Designing an antibody against Gar1

The target is the H/ACA RNA-protein complex protein Gar1 from a Candidatus Bathyarchaeota archaeon.

Target sequence: MLGVILKVKGAIKIGKIVLKTLTNHLVAEAYEIPRIYELVYNKNGEEIGMVIDILGNVNTPFLTIKPSDRYKYKVNKLVGEDIFAIRFKGKPKQYNRSP

Starting antibody Fv, numbered sequentially along each chain: VH: EVQLVQSGPELKKPGASVKVSCKASGYTFTLHLINWVRQAPGQGLEWMGWIHAGTGVPTYADDFKGRFVFSLDTSVSTAYLQISSLKAEDTAVYYCERGIGTNNWGQGTLVTVSS VL: DIQVTQSPSSLSASVGDRVTITCITSTDAEENVNWYQQKPGKVPKLLISGASDLEPGVPSRFSGSGSGTDFTLTISSLQPEDVATYYCLQLNNFLATFGQGTKVEIK

Predicted complex (target, then binder):
């Protein structure tokens, strides 16, 4: 029973999209600091974009997100949405690495 | 170009095991989910679950908790579906997909379980 | 468990007819329903995402609508190449559930 609950907790809320930039990127408030190039998802598990920058200070971080191909012409639909990331249990590993 | 190329068809007897492979190319494998979908002959699509290729975190649909195991070999950008204790009702085409609810599907692998 | 019920299970229509397929979800899906087309022997092809967003290259005779629990795929003027089985898919909380499928044939 409990083991199933732990597996379900791999996806965590890491922020909320607050605006769209003129360069067709998204800016999100961050509740958790992701890695650069980490993919982010909506609450339902749909891939919505990739973190390409982390801005602000440690107390008020913001993320710049490049929208996925599905959303690149409709990024307005994402403003106001919570964003999620898939995490290791416990602690994250180092950023890795481009393959 | 995103491609998912699956292993060839398998003919197995009940009680055996099978391992279907899904080799990815054209994108950074470890950043994405690999989703698995089953389709029995003449039947509809049935979601099985996914695995995150970077973290190894799996999620299984309820009907697929048990004999079905997702795994990875990131050195060759390949995801695997292993089915143990095969039953006749496991006869199906098994698809892999990059992400969930997308348009990036493998070609399917027919697994036939017959006495 | 989330259930997704498609209707009808099959239909037969003439070229040029308007075809409507319904998908009812047991939980509020908001707009998170996708529609797939699958021709015999082929892999599924995504037609519509987010209830109403037509995928690139999909003919404009296809449209989707709905939110909440009731969703519709419409083919405004059925063509011979539209013979296929159509599936709706609900995404919810990183889980996915397909409808049973609707087989569309030409009379």
């Amino acid at each position: 029973m409990l083991g199933v609950i732990l597996k379900v907790k791999g996806a965590i809320k890491i922020g909320k999209i607050v605006l769209k930039t003129l360069t067709n990127h998204l800016v999100a408030e961050a509740y958790e600091i992701p890695r650069i190039y980490e993919l982010v998802y909506n609450k339902n598990g749909e891939e919505i974009g990739m973190v390409i920058d982390i801005l602000g200070n440690v107390n008020t971080p913001f993320l710049t997100i490049k929208p996925s191909d599905r959303y690149k012409y409709k990024v307005n639909k994402l403003v106001g949405e919570d964003i999620f990331a898939i995490r290791f249990k416990g602690k994250p590993k180092q950023y890795n690495r481009s393959p | 170009e995103v491609q998912l190329v699956q292993s060839g068809p398998e003919l197995k007897k009940p009680g055996a095991s099978v391992k279907v492979s899904c080799k990815a190319s054209g994108y950074t494998f470890t950043l994405h989910l690999i989703n698995w979908v089953r389709q029995a002959p003449g039947q509809g699509l049935e979601w099985m679950g996914w695995i995150h290729a970077g973290t190894g975190v799996p999620t299984y649909a309820d009907d697929f908790k048990g004999r079905f195991v997702f795994s990875l070999d990131t050195s060759v950008s390949t995801a695997y579906l292993q089915i143990s204790s095969l039953k006749a009702e496991d006869t199906a085409v098994y698809y892999c997909e990059r992400g969930i609810g997308t348009n990036n599907w493998g070609q399917g692998t027919l697994v036939t379980v017959s006495s | 468990d989330i259930q997704v019920t498609q209707s009808p299970s099959s239909l037969s229509a003439s070229v040029g007819d308007r075809v409507t397929i319904t998908c009812i979800t047991s939980t509020d899906a908001e707009e998170n329903v996708n529609w797939y087309q699958q021709k015999p022997g082929k892999v599924p092809k995504l037609l519509i995402s987010g209830a109403s967003d037509l995928e690139p290259g999909v003919p404009s005779r296809f449209s989707g609508s709905g939110s909440g629990t009731d969703f519709t795929l419409t083919i405004s003027s059925l063509q011979p190449e539209d013979v296929a089985t159509y599936y709706c898919l609900q995404l919810n909380n990183f889980l996915a559930t397909f409808g049973q499928g609707t087989k569309v044939e030409i009379k």

Every structure here is a computed model, and every binding outcome is a prediction drawn from those models rather than a measurement.

What happens with heavy-chain L33→G in CDR-H1 and light-chain D53→E in CDR-L2?

Prediction: The pair is predicted to be severely damaging, leaving no reliable pose. In the starting design, L33 packs against target Y41, and D53 forms salt bridges with target K74 and K77. Glutamate keeps the charge but reaches farther, while glycine removes the packing side chain altogether. Either could matter.

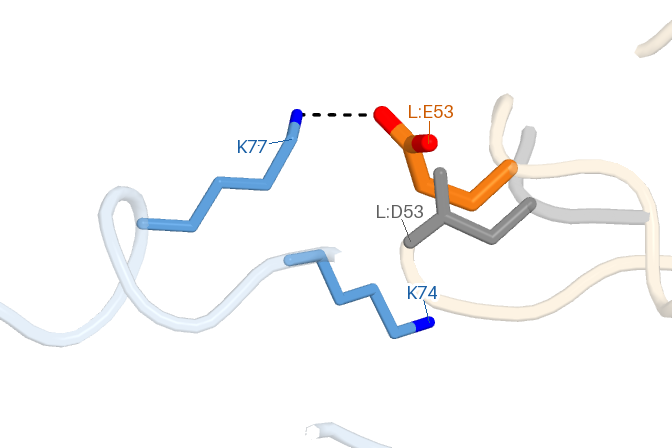
Light-chain D53→E beside target K74 and K77, with the old side chain gray, the new one orange and the target blue. Throughout, dashed lines are the polar contacts of just the one model drawn; some don't hold up in repeat predictions, and the text doesn't count them.

How do light-chain V33→I in CDR-L1 and N92→R in CDR-L3 fare?

Prediction: Predicted affinity increases, and this becomes the running best. Position 33 makes no steady target contact with either side chain, and position 92 only grazes target N44. Elsewhere, light-chain E31 gains a salt bridge to target K77, while heavy-chain L31 leaves target L39. The benefit may be indirect.

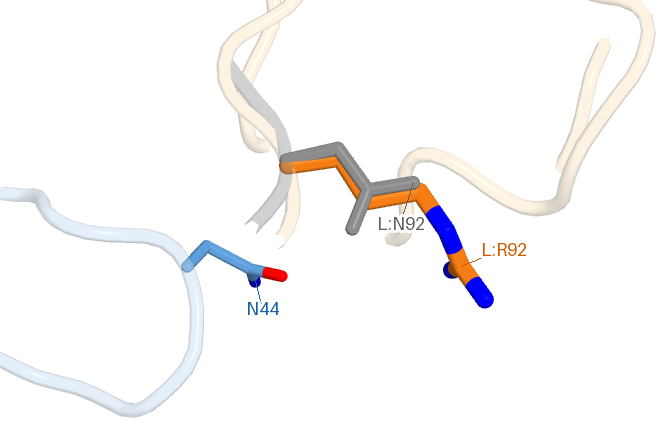
Light-chain N92→R near target N44, with the old binder laid onto the new pose.

What about heavy-chain L31→E in CDR-H1 with light-chain S49→L in the framework?

Prediction: A large predicted loss follows, with no trustworthy pose. L31 had rested on target Y37, and S49 on target R70. One swap puts a charge at a hydrophobic contact and the other puts a greasy side chain beside a charged one, but this step cannot separate them.

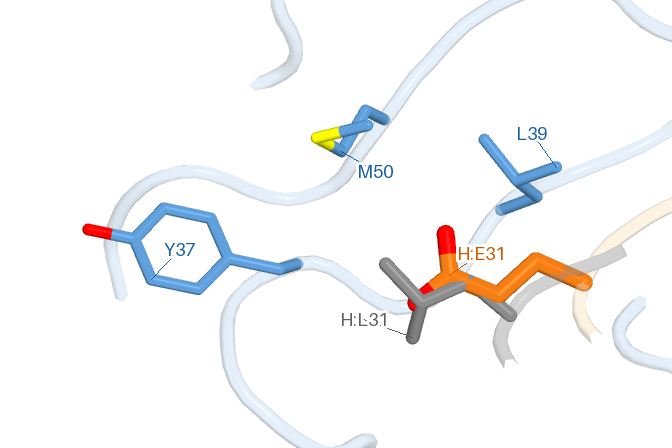
Heavy-chain L31→E with target Y37, L39 and M50.

What comes of heavy-chain G56→R in CDR-H2 and light-chain F94→L in CDR-L3?

Prediction: Predicted affinity decreases sharply, and the complex cannot be modeled with confidence. G56 only brushes target Y95. F94, however, nestles among target V8, A11, Y41, N44, G45, F84 and I86, and its backbone hydrogen-bonds to that of N44. Leucine may fill this largely hydrophobic pocket poorly, though the bulky arginine could also interfere.

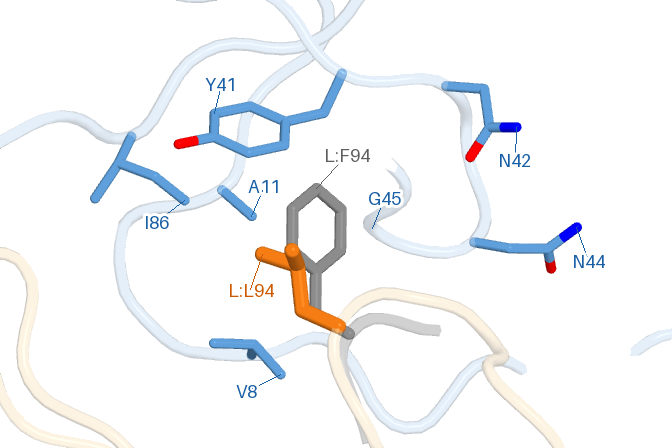
Light-chain F94→L, overlaid on the earlier pose, among target V8, A11, Y41, N44 and I86.

How does the design respond to heavy-chain V57→A in CDR-H2 and light-chain N93→G in CDR-L3?

Prediction: These swaps are predicted to be advantageous and join the running best. Alanine still packs on target F88, and glycine keeps asparagine's light contact with target L6, V8, K43 and N44. Heavy-chain G101 gains a backbone hydrogen bond to target R70, and light-chain F94 adds packing on target K43. Smaller side chains may let the loops settle better.

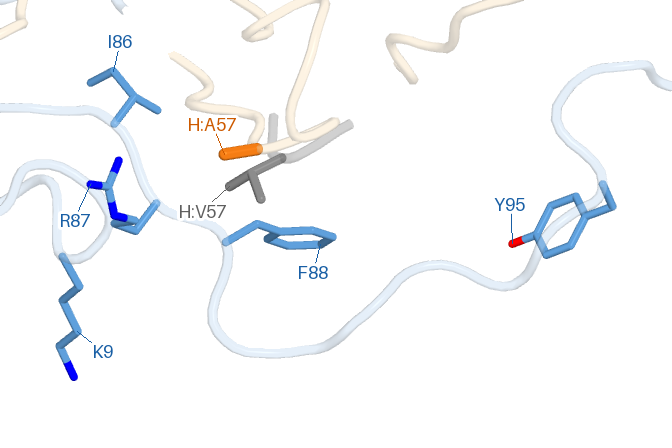
Heavy-chain V57→A near target I86, R87 and F88.

What do heavy-chain G56→A in CDR-H2 and light-chain L91→M in CDR-L3 do?

Prediction: They are predicted to be tolerated, with no clear gain, so the running best stays. Position 56 loses a faint touch on target F88. Leucine 91 packs on target N44, G45 and E46, whereas methionine keeps only E46. A new hydrogen bond from light-chain N32 to target N44 may compensate.

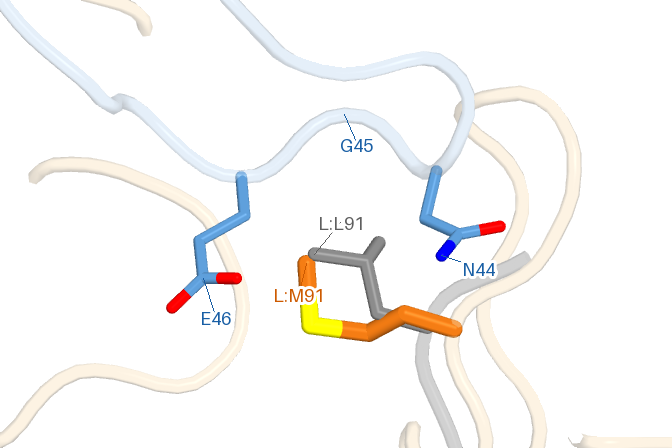
Light-chain L91→M beside target N44, G45 and E46.

Where do heavy-chain A57→V in CDR-H2 and light-chain N32→D in CDR-L1 lead?

Prediction: The result is a predicted loss. Valine adds target I86 to its F88 contact, and aspartate stays on target N44 while gaining a hydrogen bond to it and a salt bridge to target K43. More polar contacts appear elsewhere. However, light-chain F94 loses its backbone bond to N44, and light-chain S49 and L91 lose packing on target R70 and G45. The new contacts apparently do not repay those losses.

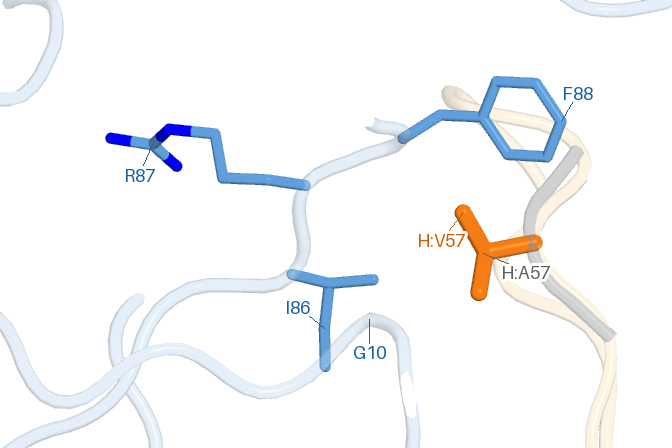
Heavy-chain A57→V with target G10, I86, R87 and F88.

What is the effect of light-chain S49→A in the framework and R92→N in CDR-L3?

Prediction: Predicted affinity is about unchanged, and neither swap is kept. Alanine still packs on target R70 but lacks serine's hydrogen bond, and heavy-chain G101 loses its bond to R70 too. Position 92 skims target N44 either way. Neither these bonds nor the arginine at 92 seems essential.

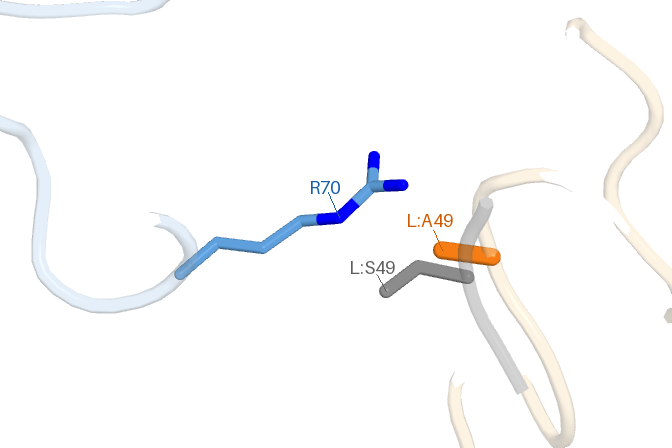
Light-chain S49→A next to target R70.

What follows from heavy-chain T55→R in CDR-H2, heavy-chain G101→T in CDR-H3 and light-chain E30→S in CDR-L1?

Prediction: The combination is predicted to be very damaging and yields no dependable pose. T55 had lightly touched target I86 and F88, G101 had bonded to target R70, and E30 had paired with target K43. Serine cannot keep that salt bridge, and the larger heavy-chain residues may crowd their surroundings.

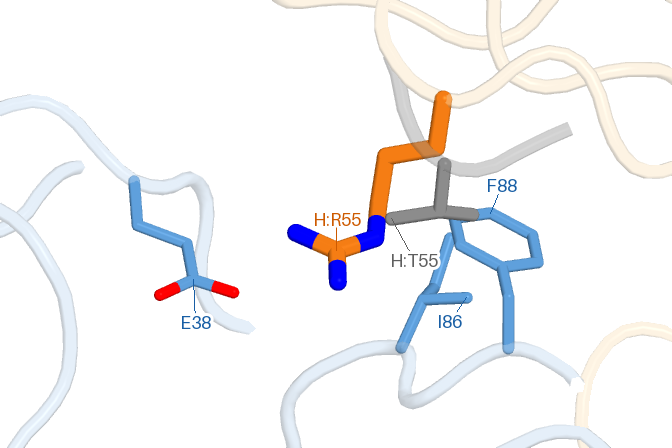
Heavy-chain T55→R near target E38, I86 and F88.

How does heavy-chain L31→E in CDR-H1 fare alongside light-chain S49→H in the framework?

Prediction: This pairing is predicted to be tolerated, and the running best is unchanged. Glutamate trades packing on target Y37 and L39 for a salt bridge to target R35. Histidine stays against target R70 but moves its hydrogen bond to target K74. That casts suspicion on light-chain S49→L in the earlier step with this glutamate, although the background has since changed.

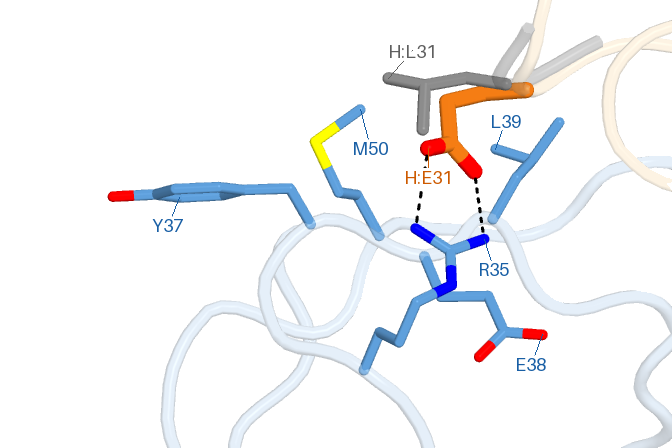
Heavy-chain L31→E with target R35, Y37 and L39.

What happens with heavy-chain H32→Y in CDR-H1 and light-chain E30→W in CDR-L1?

Prediction: Predicted affinity decreases steeply, and no credible pose emerges. H32 had packed on target L39, and the larger tyrosine may not fit there. Tryptophan removes the E30 salt bridge to target K43. Both swaps at light-chain 30 accompany large losses, which suggests the charge matters, though neither stands alone.

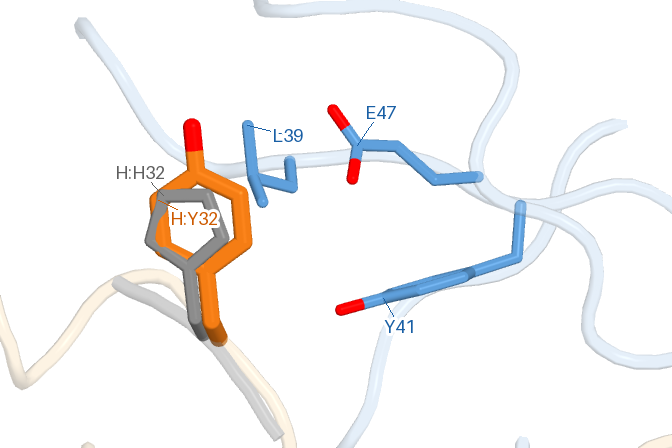
Heavy-chain H32→Y, overlaid on the earlier pose, near target L39, Y41 and E47.

What about heavy-chain L33→D in CDR-H1 with light-chain F94→V in CDR-L3?

Prediction: This is a large predicted loss, with the pose left uncertain. Both original side chains pack on target Y41. Aspartate brings a charge to that aromatic surface, and valine is probably too short for the pocket around target A11, F84 and I86.

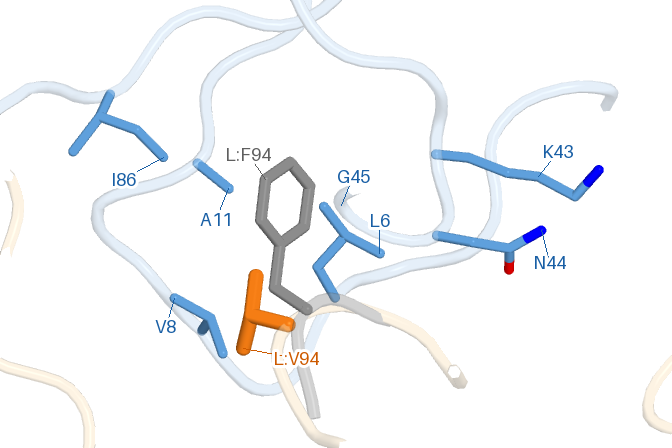
Light-chain F94→V, overlaid on the earlier pose, among target V8, A11, N44 and I86.

How do heavy-chain L33→S and light-chain F94→N behave at those same positions?

Prediction: They are predicted to be severely damaging, again without a reliable pose. Both replacements are uncharged, so avoiding a charge is not enough. The likelier problem is the loss of hydrophobic bulk around target Y41.

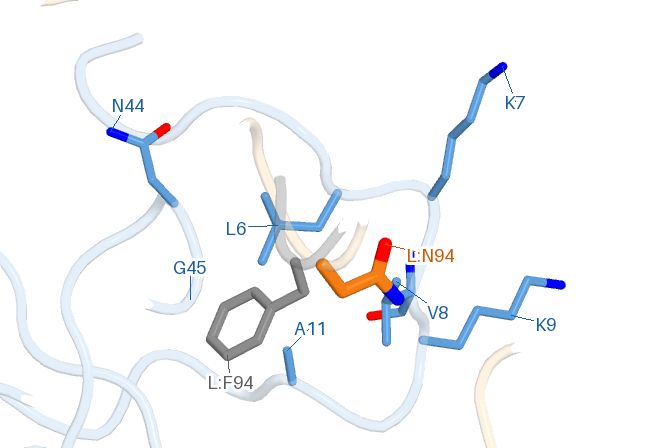
Light-chain F94→N, overlaid on the earlier pose, near target V8, A11, N44 and G45.

What does heavy-chain G101→Q in CDR-H3 do together with light-chain D53→E and F94→N?

Prediction: Predicted affinity decreases greatly, and no convincing complex forms in the model. The swaps touch G101's backbone bond to target R70, D53's salt bridge to target K74 and the pocket holding F94. Losing the aromatic ring is a plausible cause, so little can be concluded about the other swaps.

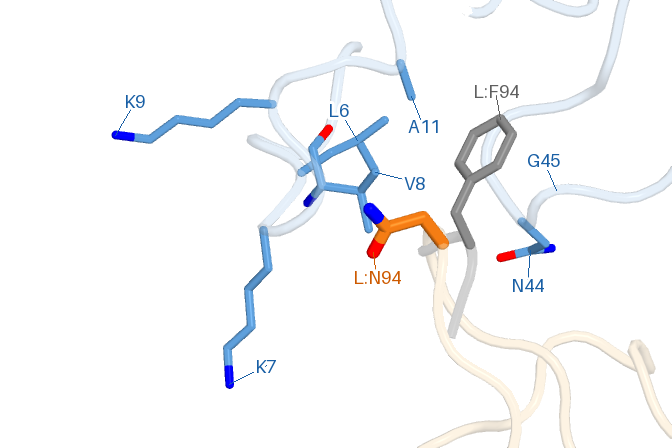
Light-chain F94→N, overlaid on the earlier pose, with target L6, V8, A11 and N44.

What comes of heavy-chain T55→G in CDR-H2, light-chain D53→F in CDR-L2 and light-chain G93→D in CDR-L3?

Prediction: A predicted loss results, and the pose shifts. Phenylalanine replaces the salt bridge to target K74 with a glancing touch. Position 55 loses its slight contact with target I86, and light-chain 93 and F94 both lose target L6. The missing charge pair may contribute, as may a side chain added right beside F94.

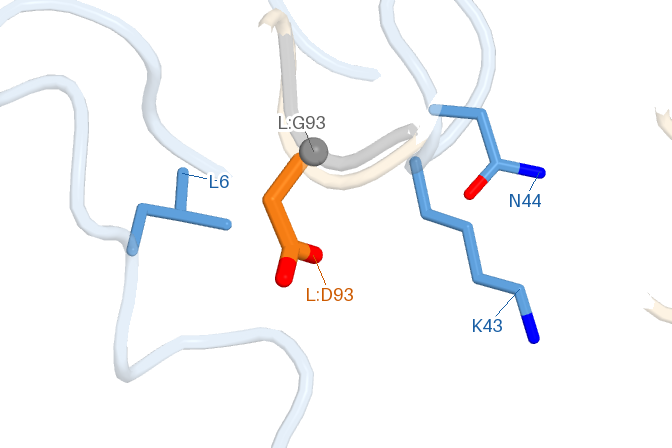
Light-chain G93→D near target L6, K43 and N44.

How do heavy-chain L33→I in CDR-H1, heavy-chain G99→E in CDR-H3 and light-chain L95→V in CDR-L3 fare?

Prediction: Together they give a predicted gain and become the running best. Isoleucine preserves hydrophobic packing on target Y41. Where glycine made no steady contact, glutamate hydrogen-bonds to Y41 and packs against it and target E47, despite E47's like charge. Valine loosens contact with target V8, and light-chain F94 gives up packing on target L6, K43 and N44. The extra hold on Y41 may outweigh these costs, but no swap is isolated.

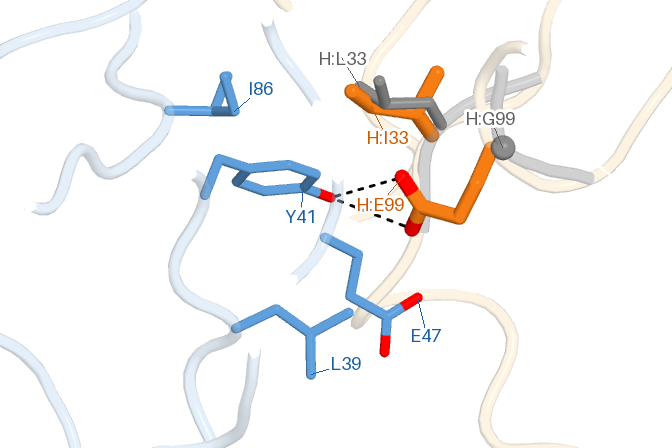
Heavy-chain G99→E and L33→I with target L39, Y41, E47 and I86.

What is the effect of heavy-chain G101→Y in CDR-H3 and light-chain F94→L in CDR-L3?

Prediction: The pair is predicted to be highly damaging, with no dependable pose. Tyrosine adds bulk where the glycine backbone meets target R70. Leucine, although hydrophobic, lacks the flat ring that lies among target V8, A11, Y41, F84 and I86.

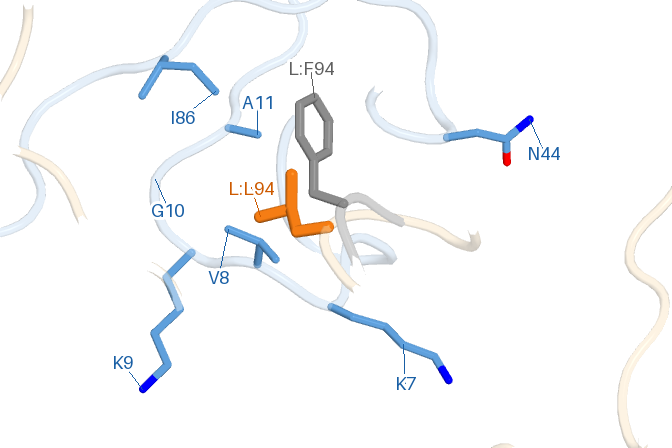
Light-chain F94→L, overlaid on the earlier pose, near target V8, A11, N44 and I86.

And what about light-chain N32→D in CDR-L1 with light-chain F94→L?

Prediction: The predicted loss is large, and the pose is unresolved. N32 had packed on target N44, the residue whose backbone bonds to F94. An earlier variant with D32 kept a pose, whereas every variant lacking F94 loses it, so leucine is the stronger suspect.

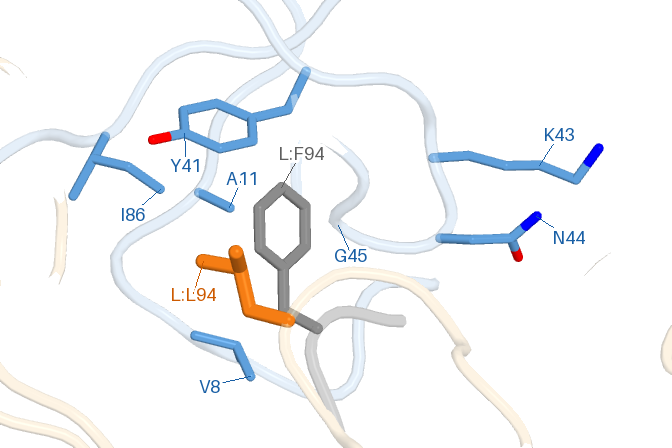
Light-chain F94→L, overlaid on the earlier pose, among target V8, A11, Y41, K43 and N44.

The overall best carries heavy-chain L33→I, V57→A and G99→E with light-chain V33→I, N92→R, N93→G and L95→V. Its modeled interface is confident, and its predicted affinity is far above that of the starting design.

Final sequence: VH: EVQLVQSGPELKKPGASVKVSCKASGYTFTLHIINWVRQAPGQGLEWMGWIHAGTGAPTYADDFKGRFVFSLDTSVSTAYLQISSLKAEDTAVYYCEREIGTNNWGQGTLVTVSS VL: DIQVTQSPSSLSASVGDRVTITCITSTDAEENINWYQQKPGKVPKLLISGASDLEPGVPSRFSGSGSGTDFTLTISSLQPEDVATYYCLQLRGFVATFGQGTKVEIK

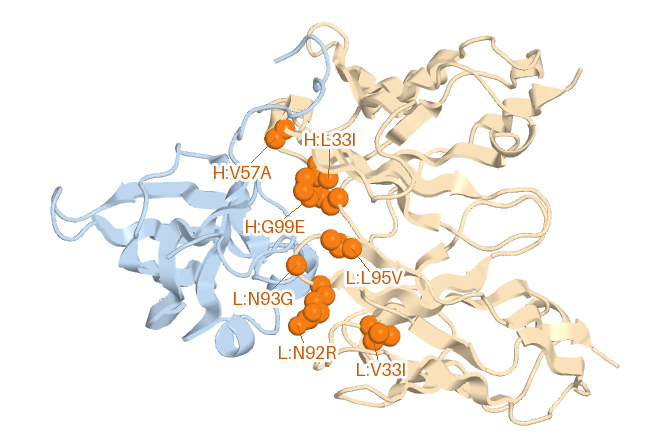
The whole final complex, with the target pale blue, the binder pale orange and side chains that differ from the start as orange spheres.

The predictions favor phenylalanine at light-chain 94, set among target V8, A11, Y41, G45, F84 and I86, with backbone bonds from light-chain G93 and F94 to target N44. They also favor leucine or isoleucine at heavy-chain 33 against target Y41, joined by a hydrogen bond from heavy-chain E99. Heavy-chain H32, W50, H52 and A57 extend the packing across target L39, V8, I86 and F88.

Around this core, the models favor acidic residues at light-chain 30 and 53, facing target K43 and K74, and small residues at heavy-chain 57 and 101 and light-chain 93. Heavy-chain 31 and light-chain 92 appear more forgiving. Since swaps always come in groups, these preferences are inferences, but the predictions argue against shrinking light-chain F94, making heavy-chain 33 tiny or polar, removing those acidic partners, or adding contacts at the expense of the backbone pairing with target N44.